Engineer: The target is a bacterial BrnT family toxin: MFISRLEWDEDRVQHIARHGIEPDEVWEVCEDPRHLARREGRNRYRLYGQTTEGRYVFVVLEQFKGTVYKLITARDMTTGEKHHFRRLRT

The starting nanobody is: QVQLVESGGALVQPGGSLRLSCAASGFTYTKGPARWYRQAPGKEREWVAGISGKGGYTKYEDSVKGRFTISRDDARNTVYLQMNSLKPEDTAVYYCAKPDFDSSLIMTKYWGQGTQVTVSS

Co-folded model of the target and the binder:
């Protein structure tokens, strides 16, 4: 999935900080060439990917227009999500 | 105006080395992550290497791992790609890309114009 622009607001930055996740890490997941994307509803996407450090992160994006997305939330993957991600990526 | 300019591309023999530079100007977010991509004639642009903003972690596409090194100099707003043991299949236009935040917390990906690397005997 290609993301050209990622819209934030201050509330979203604060929200993901509670999970110890920074905007850089979300961007890296978006750019992870092996990320898995799963459409959920009309304009929402769940992304599973790794940061450059190798952290397993789950991201929810809302598609606004074309390749422009808004960050909804981000957190570490659960143990089950991590195992599933590893199997599908191989 | 936000701008990325790649340089250092050249014609080299197999086994040779090159160092590419990516000079950034006009960026608000100078310590953000950066990536190198390449595009060979008739092929899609592919990811080559990345460096994180925090901690300086690096990651490489399998075919270049051990031969290429991405690095950064934040004081000069420059990202580098050291390419060693070059092979003909490394021939491509090399692009750097970086995100920047504007004052509205919008991250946008920016690309340079590219620099040509040709590996030929």
């Amino acid at each position: 999935m290609f993301i050209s622009r990622l819209e934030w607001d201050e509330d979203r930055v604060q929200h993901i900080a509670r999970h110890g996740i920074e905007p850089d890490e979300v961007w890296e997941v978006c750019e992870d060439p092996r990320h898995l994307a799963r459409r959920e509803g009309r304009n929402r996407y769940r992304l599973y990917g790794q940061t450059t450090e190798g952290r397993y992160v789950f991201v929810v994006l809302e598609q606004f227009k074309g390749t422009v997305y808004k960050l909804i939330t981000a957190r570490d993957m659960t143990t089950g999500e991590k195992h599933h991600f590893r199997r599908l990526r191989t | 105006q936000v701008q990325l300019v790649e340089s250092g591309g050249a014609l080299v023999q197999p086994g040779g080395s090159l160092r590419l530079s990516c000079a950034a100007s006009g960026f608000t977010y100078t310590k953000g992550p950066a990536r190198w991509y390449r595009q060979a004639p008739g092929k899609e642009r592919e990811w080559v290497a990345g460096i994180s903003g925090k901690g300086g972690y690096t990651k490489y596409e399998d075919s270049v791992k051990g031969r290429f090194t991405i690095s950064r100099d934040d004081a000069r707003n420059t990202v580098y790609l050291q390419m060693n043991s070059l092979k003909p299949e490394d021939t491509a236009v090399y692009y750097c890309a970086k995100p920047d935040f504007d004052s509205s917390l919008i991250m946008t990906k920016y690309w340079g114009q590219g620099t040509q690397v040709t590996v030929s005997s």

Analyst: All structures here are predicted, and the binding changes come from a computational model's scoring of them, not from measurement.

Engineer: Numbering sequentially along each chain, the first candidate is L105I, in the binder's CDR3. How does it fare?

Analyst: It is inferior to the start by the score. Leu105 makes a backbone hydrogen bond with target Trp8 and rests against Trp8, Asp9 and Glu10. With isoleucine, the binder has no reliable predicted placement. Branching next to the backbone may suit this spot poorly, though that is an inference.

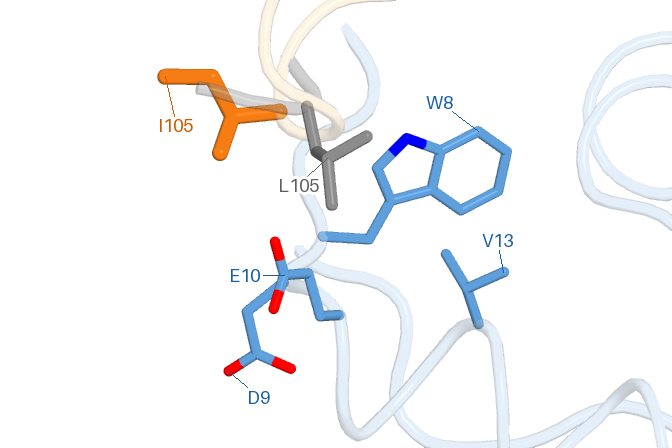
L105I is shown with the old side chain gray, the new one orange, and target Trp8, Asp9, Glu10 and Val13 blue. Dashes in these pictures mark polar contacts in a single prediction; the text goes by what most predictions agree on, which may be fewer bonds.

Engineer: What about I51L, in CDR2?

Analyst: By the score it is far inferior, so the start remains the working design. Ile51 only grazes target Thr52, and the leucine variant cannot be placed with confidence. So slight a contact does not explain the loss; perhaps isoleucine supports the loop's shape.

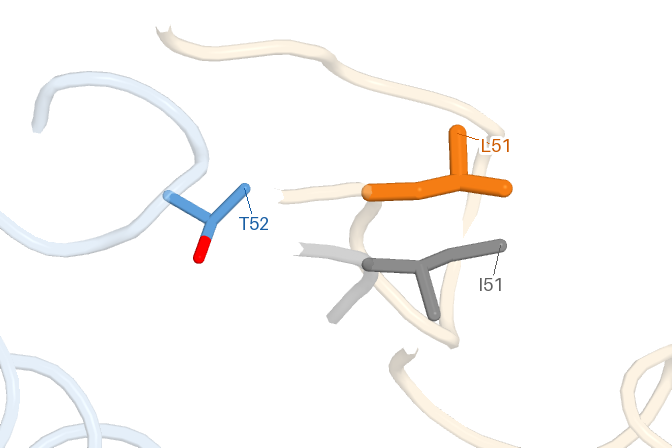
I51L is shown beside target Thr52.

Engineer: And L105F, in CDR3?

Analyst: That candidate is far superior by the score and becomes the working design. Phe105 keeps the backbone bond to target Trp8 and the packing against Trp8 and Glu10, while trading Asp9 for Val13. Binder Lys109 also gains contact with target Ser4. The larger, flat ring plausibly covers the nonpolar surface of Trp8 and Val13 better than leucine does.

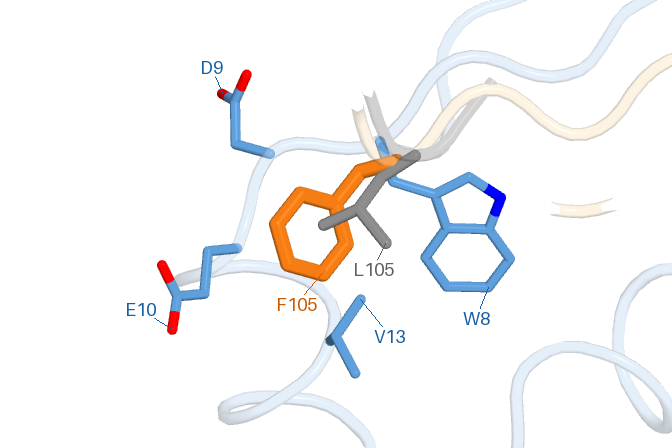
L105F is shown with target Trp8, Asp9, Glu10 and Val13.

Engineer: How does T58S, in CDR2, compare?

Analyst: It is inferior by the score. Threonine and serine alike just brush target Thr52, but contacts shift elsewhere. Target Arg34 loses its salt bridge with binder Asp62 and has the like charge of binder Lys59 nearby. Target Trp27 loses contact with binder Lys109 while gaining binder Pro33 and Arg35. The poorer charge pairing may account for the drop.

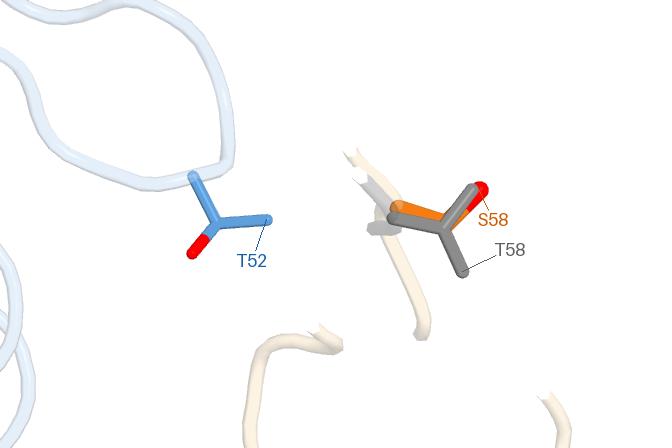
T58S is shown next to target Thr52.

Engineer: What does S52N do in the same loop?

Analyst: The score marks it as far inferior. Binder Ser52 sits against target Thr52, and no dependable complex emerges with asparagine. There may be too little room for the larger amide.

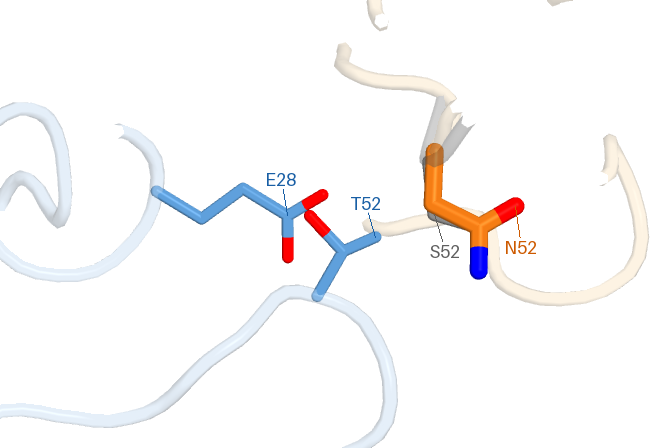
S52N is laid onto the earlier design's pose, near target Glu28 and Thr52.

Engineer: Next is P33H, in the binder's CDR1.

Analyst: It is far inferior by the score. Proline lies against target Asp24 and Glu28. Histidine keeps those contacts, adds Trp27 and hydrogen bonds to Asp24 and Glu31, while the backbone of binder Gly53 also bonds to Asp24. However, binder Tyr29 and Tyr37 lose their hydrogen bonds to Asp24 and Glu31 respectively, and binder Trp47 leaves the target's own Pro33. The new contacts apparently fail to repay those they displace.

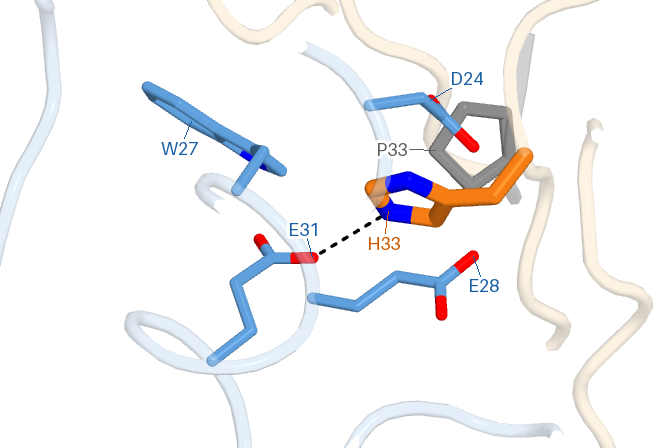
P33H is shown with target Asp24, Trp27, Glu28 and Glu31.

Engineer: What happens with P99G, in CDR3?

Analyst: This mutation is far inferior by the score. Pro99 presses against target Trp27, and the glycine variant's position is uncertain. Glycine removes the ring and frees the backbone, so both packing and loop rigidity may suffer.

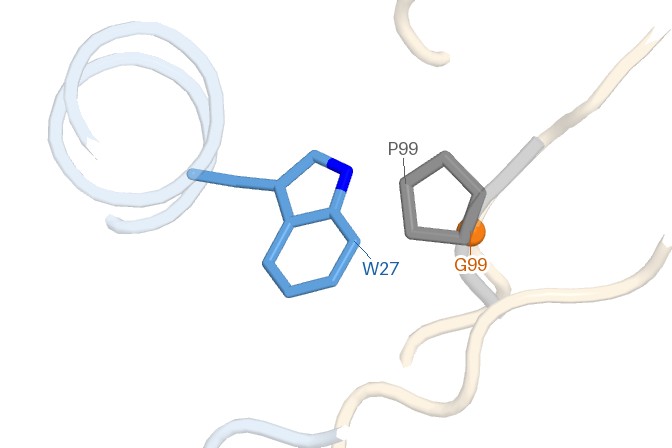
P99G is shown beside target Trp27.

Engineer: And S52L, in CDR2?

Analyst: By the score, it is far inferior to the working design. Serine's contact with target Thr52 gives way to a complex too uncertain to read. Since polar asparagine and nonpolar leucine both lose, size looks a likelier problem than polarity.

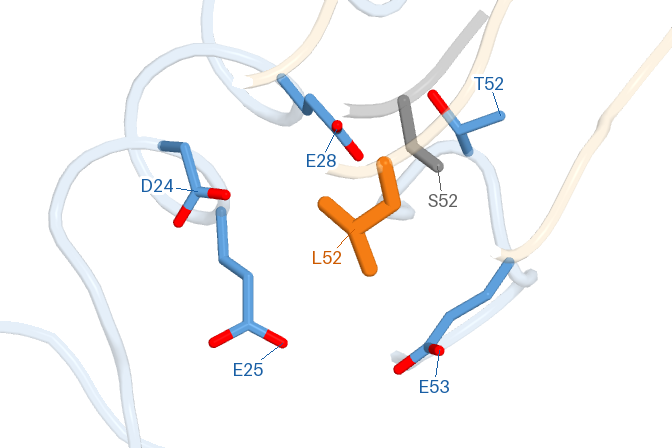
S52L is shown with target Asp24, Glu25, Glu28, Thr52 and Glu53.

Engineer: How about F105Y, in CDR3?

Analyst: Tyrosine is far inferior by the score. Phe105 nestles against target Trp8, Glu10 and Val13, and adding just a hydroxyl leaves no trustworthy binding arrangement. The ring's tip may lie where a polar group lacks room or a hydrogen-bond partner.

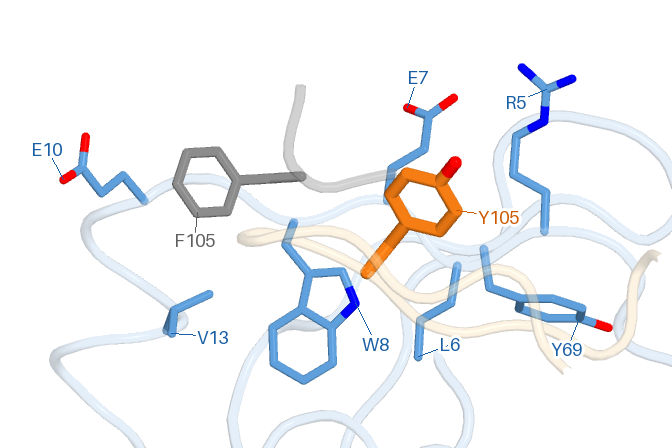
F105Y is overlaid on the earlier design's pose, with target residues including Trp8, Glu10 and Val13.

Engineer: What comes of P99R, also in CDR3?

Analyst: It comes out far inferior by the score. The model cannot settle where this variant sits, so what replaces proline's contact with target Trp27 is unknown. Together with glycine, long and charged arginine suggests that a compact, rigid ring matters here.

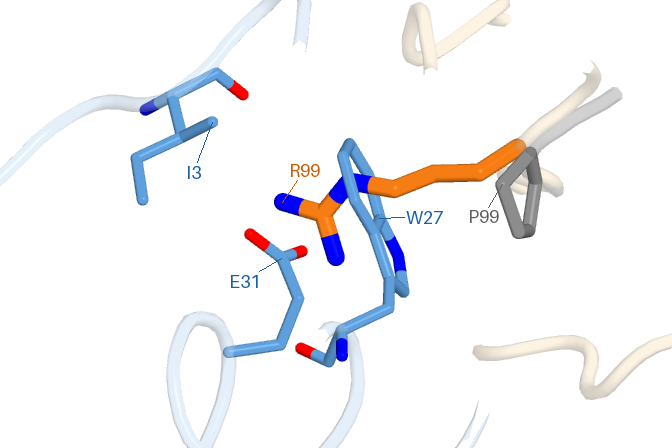
P99R is laid onto the earlier design's pose, near target Ile3, Trp27 and Glu31.

Engineer: Further along that loop, what about M107N?

Analyst: That is far inferior by the score. Met107 bonds backbone to backbone with target Leu6, in a strand, and touches Pro23 and Trp27, in a helix. The variant has no convincing placement. Asparagine is probably too short and polar for that nonpolar surface.

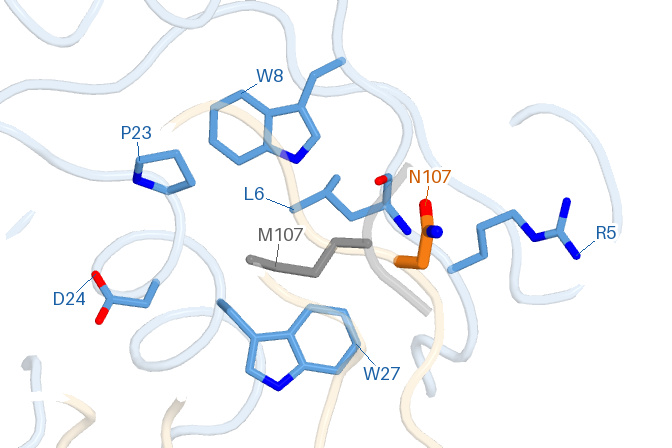
M107N is overlaid on the earlier design's pose, with target residues including Leu6, Trp8, Pro23 and Trp27.

Engineer: And M107Q?

Analyst: Glutamine is also far inferior by the score, with no reliable complex to inspect. It has roughly methionine's reach, so length alone seems insufficient. Target Pro23 and Trp27 likely favor a nonpolar thioether over either amide.

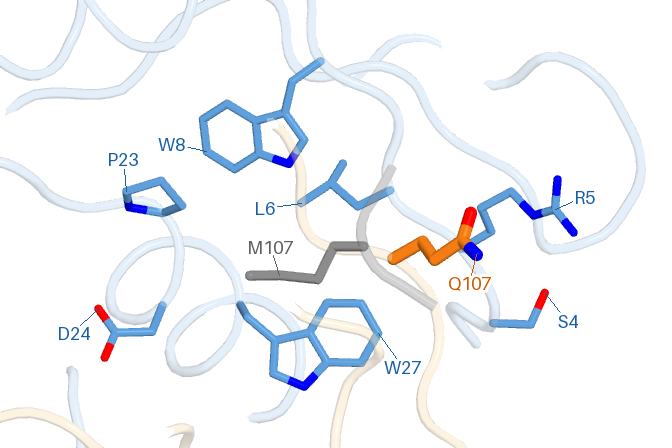
M107Q is laid onto the earlier design's pose, with target residues including Leu6, Trp8, Pro23 and Trp27.

Engineer: How does the neighboring mutation I106D do?

Analyst: By the score it is far inferior. Ile106 leans on target Arg5, and the aspartate variant is not confidently positioned. An acid could in principle pair with arginine, but packing along the nonpolar part of that side chain may be worth more.

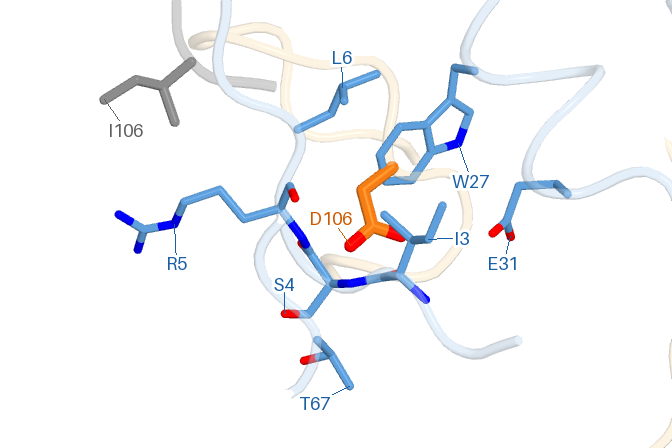
I106D is overlaid on the earlier design's pose, with target residues including Ser4, Arg5 and Leu6.

Engineer: What about G53R, in CDR2?

Analyst: The candidate is far inferior by the score. Binder Gly53 scarcely reaches target Asp24 and Glu28. Arginine would complement their charge, yet it yields no dependable arrangement. The loop may need glycine's small size or backbone freedom.

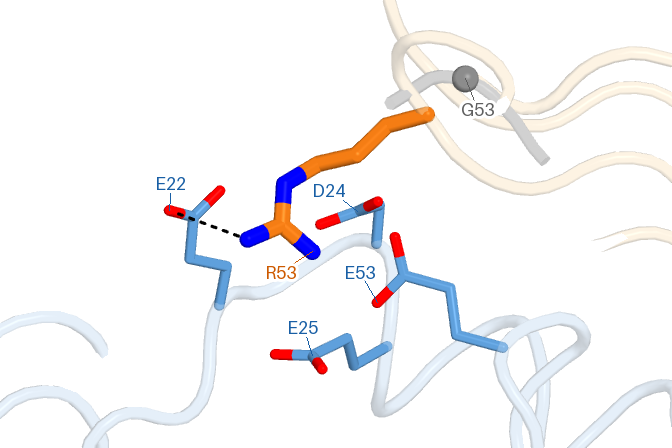
G53R is shown with target Glu22, Asp24, Glu25 and Glu53.

Engineer: And S52F, beside it?

Analyst: It is far inferior by the score. Where serine fits against target Thr52, phenylalanine leaves the complex unresolved. Amide, aliphatic and aromatic replacements all lose here, which strengthens the inference that space is tight.

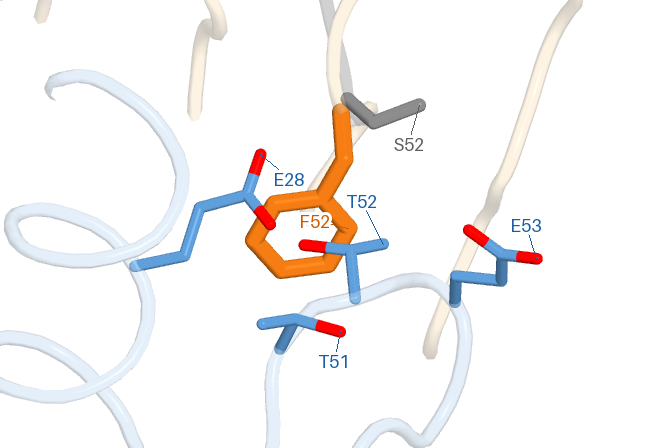
S52F is laid onto the earlier design's pose, near target Glu28, Thr51, Thr52 and Glu53.

Engineer: In CDR3, what does F105G do?

Analyst: Glycine is far inferior by the score, and its placement is uncertain. It could in principle keep the backbone bond to target Trp8, but it has no side chain to cover Trp8, Glu10 and Val13. That packing seems central to phenylalanine's advantage.

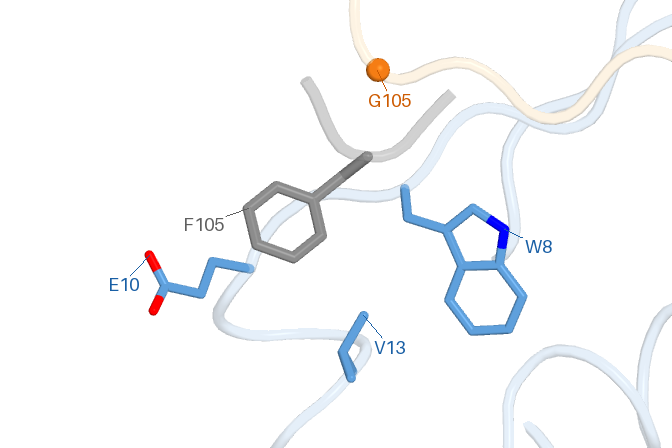
F105G is overlaid on the earlier design's pose, beside target Trp8, Glu10 and Val13.

Engineer: How does R35Y, in CDR1, fare?

Analyst: It is superior by the score and joins L105F in the working design. Arg35 touches target Glu31 and hydrogen bonds to its backbone. Tyr35 gives up that bond but packs against both Glu31 and Trp27, and binder Lys109 gains a hydrogen bond to the backbone of target Ile3. Aromatic contact with Trp27 plausibly outweighs the lost bond.

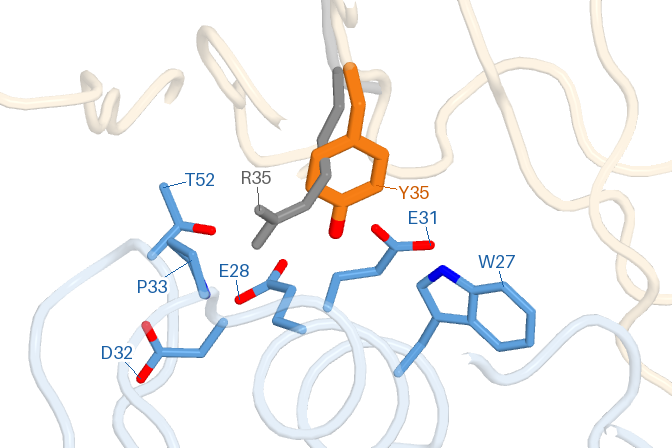
R35Y is shown with target residues including Trp27, Glu28 and Glu31.

Engineer: What about K109H, in CDR3?

Analyst: Against the new working design, it is inferior by the score. Both residues bond backbone to backbone with target Ser4 and touch Ser4 and Trp27. Histidine adds contact with target Phe2, but loses the bond to Ile3 and replaces the Glu31 salt bridge with a hydrogen bond. Being shorter and mostly neutral, it probably complements that acid less well.

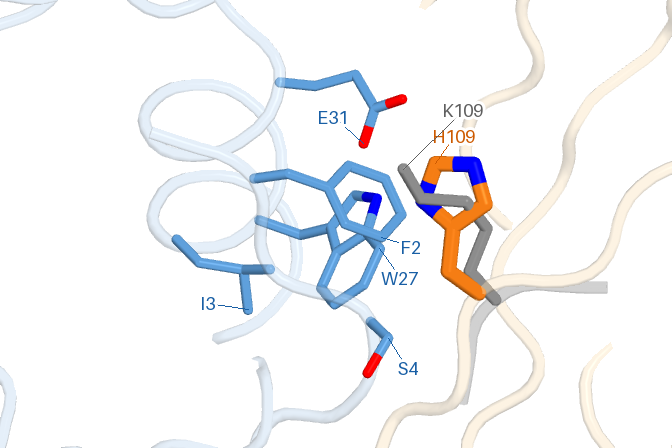
K109H is shown with target Phe2, Ile3, Ser4, Trp27 and Glu31.

Engineer: And G32V, in CDR1?

Analyst: The score makes it far inferior. Binder Gly32 has only a glancing contact with target Asp24, and the valine variant cannot be reliably placed. The contacts do not explain this, although a branched side chain might distort the loop.

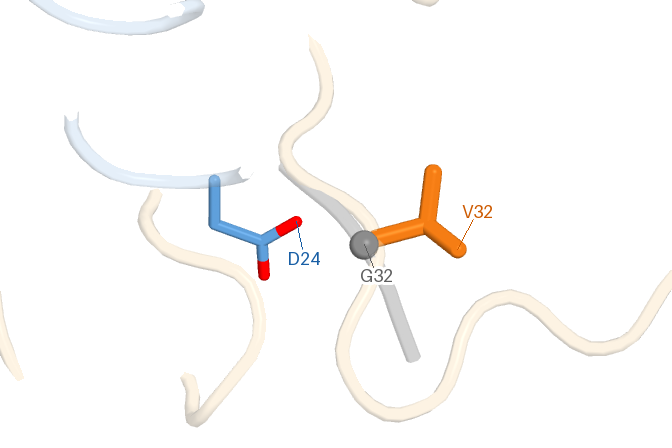
G32V is laid onto the earlier design's pose, near target Asp24.

Engineer: Which design is best overall?

Analyst: The one carrying L105F and R35Y, which is far superior to the start by the score. Its interface is predicted with moderate confidence, and its sequence is: QVQLVESGGALVQPGGSLRLSCAASGFTYTKGPAYWYRQAPGKEREWVAGISGKGGYTKYEDSVKGRFTISRDDARNTVYLQMNSLKPEDTAVYYCAKPDFDSSFIMTKYWGQGTQVTVSS

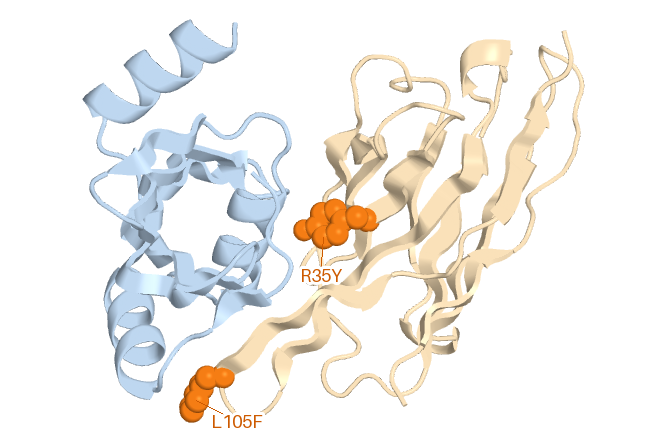
The whole final complex shows the target in pale blue and the binder in pale orange, with the side chains from L105F and R35Y as orange spheres.

Engineer: What does this target want from a binder?

Analyst: The predictions favor a CDR3 that runs along the target's backbone, with binder Phe105, Met107 and Lys109 hydrogen bonding to Trp8, Leu6 and Ser4 respectively. They favor mostly nonpolar side chains in that loop: phenylalanine at 105 against target Trp8 and Val13, isoleucine at 106 against Arg5, and methionine at 107 against Pro23 and Trp27. Binder Pro99, Tyr35 and Lys109 also gather around Trp27, with the lysine supplying a positive charge for target Glu31.

Other modelled contacts are not tested by mutation. Binder Tyr29 and Tyr37 hydrogen bond to target Asp24 and Glu31, binder Lys59 and Asp62 form salt bridges with target Asp32 and Arg34, and binder Trp47, Tyr57 and Phe101 add aromatic packing.

On the binder, the predictions favor keeping Gly32, Ser52 and Gly53 small, retaining Pro33 and Pro99, and leaving Ile51 and Thr58 alone despite their faint contacts. They disfavor isoleucine, tyrosine or glycine at 105, aspartate at 106, amides at 107 and histidine at 109.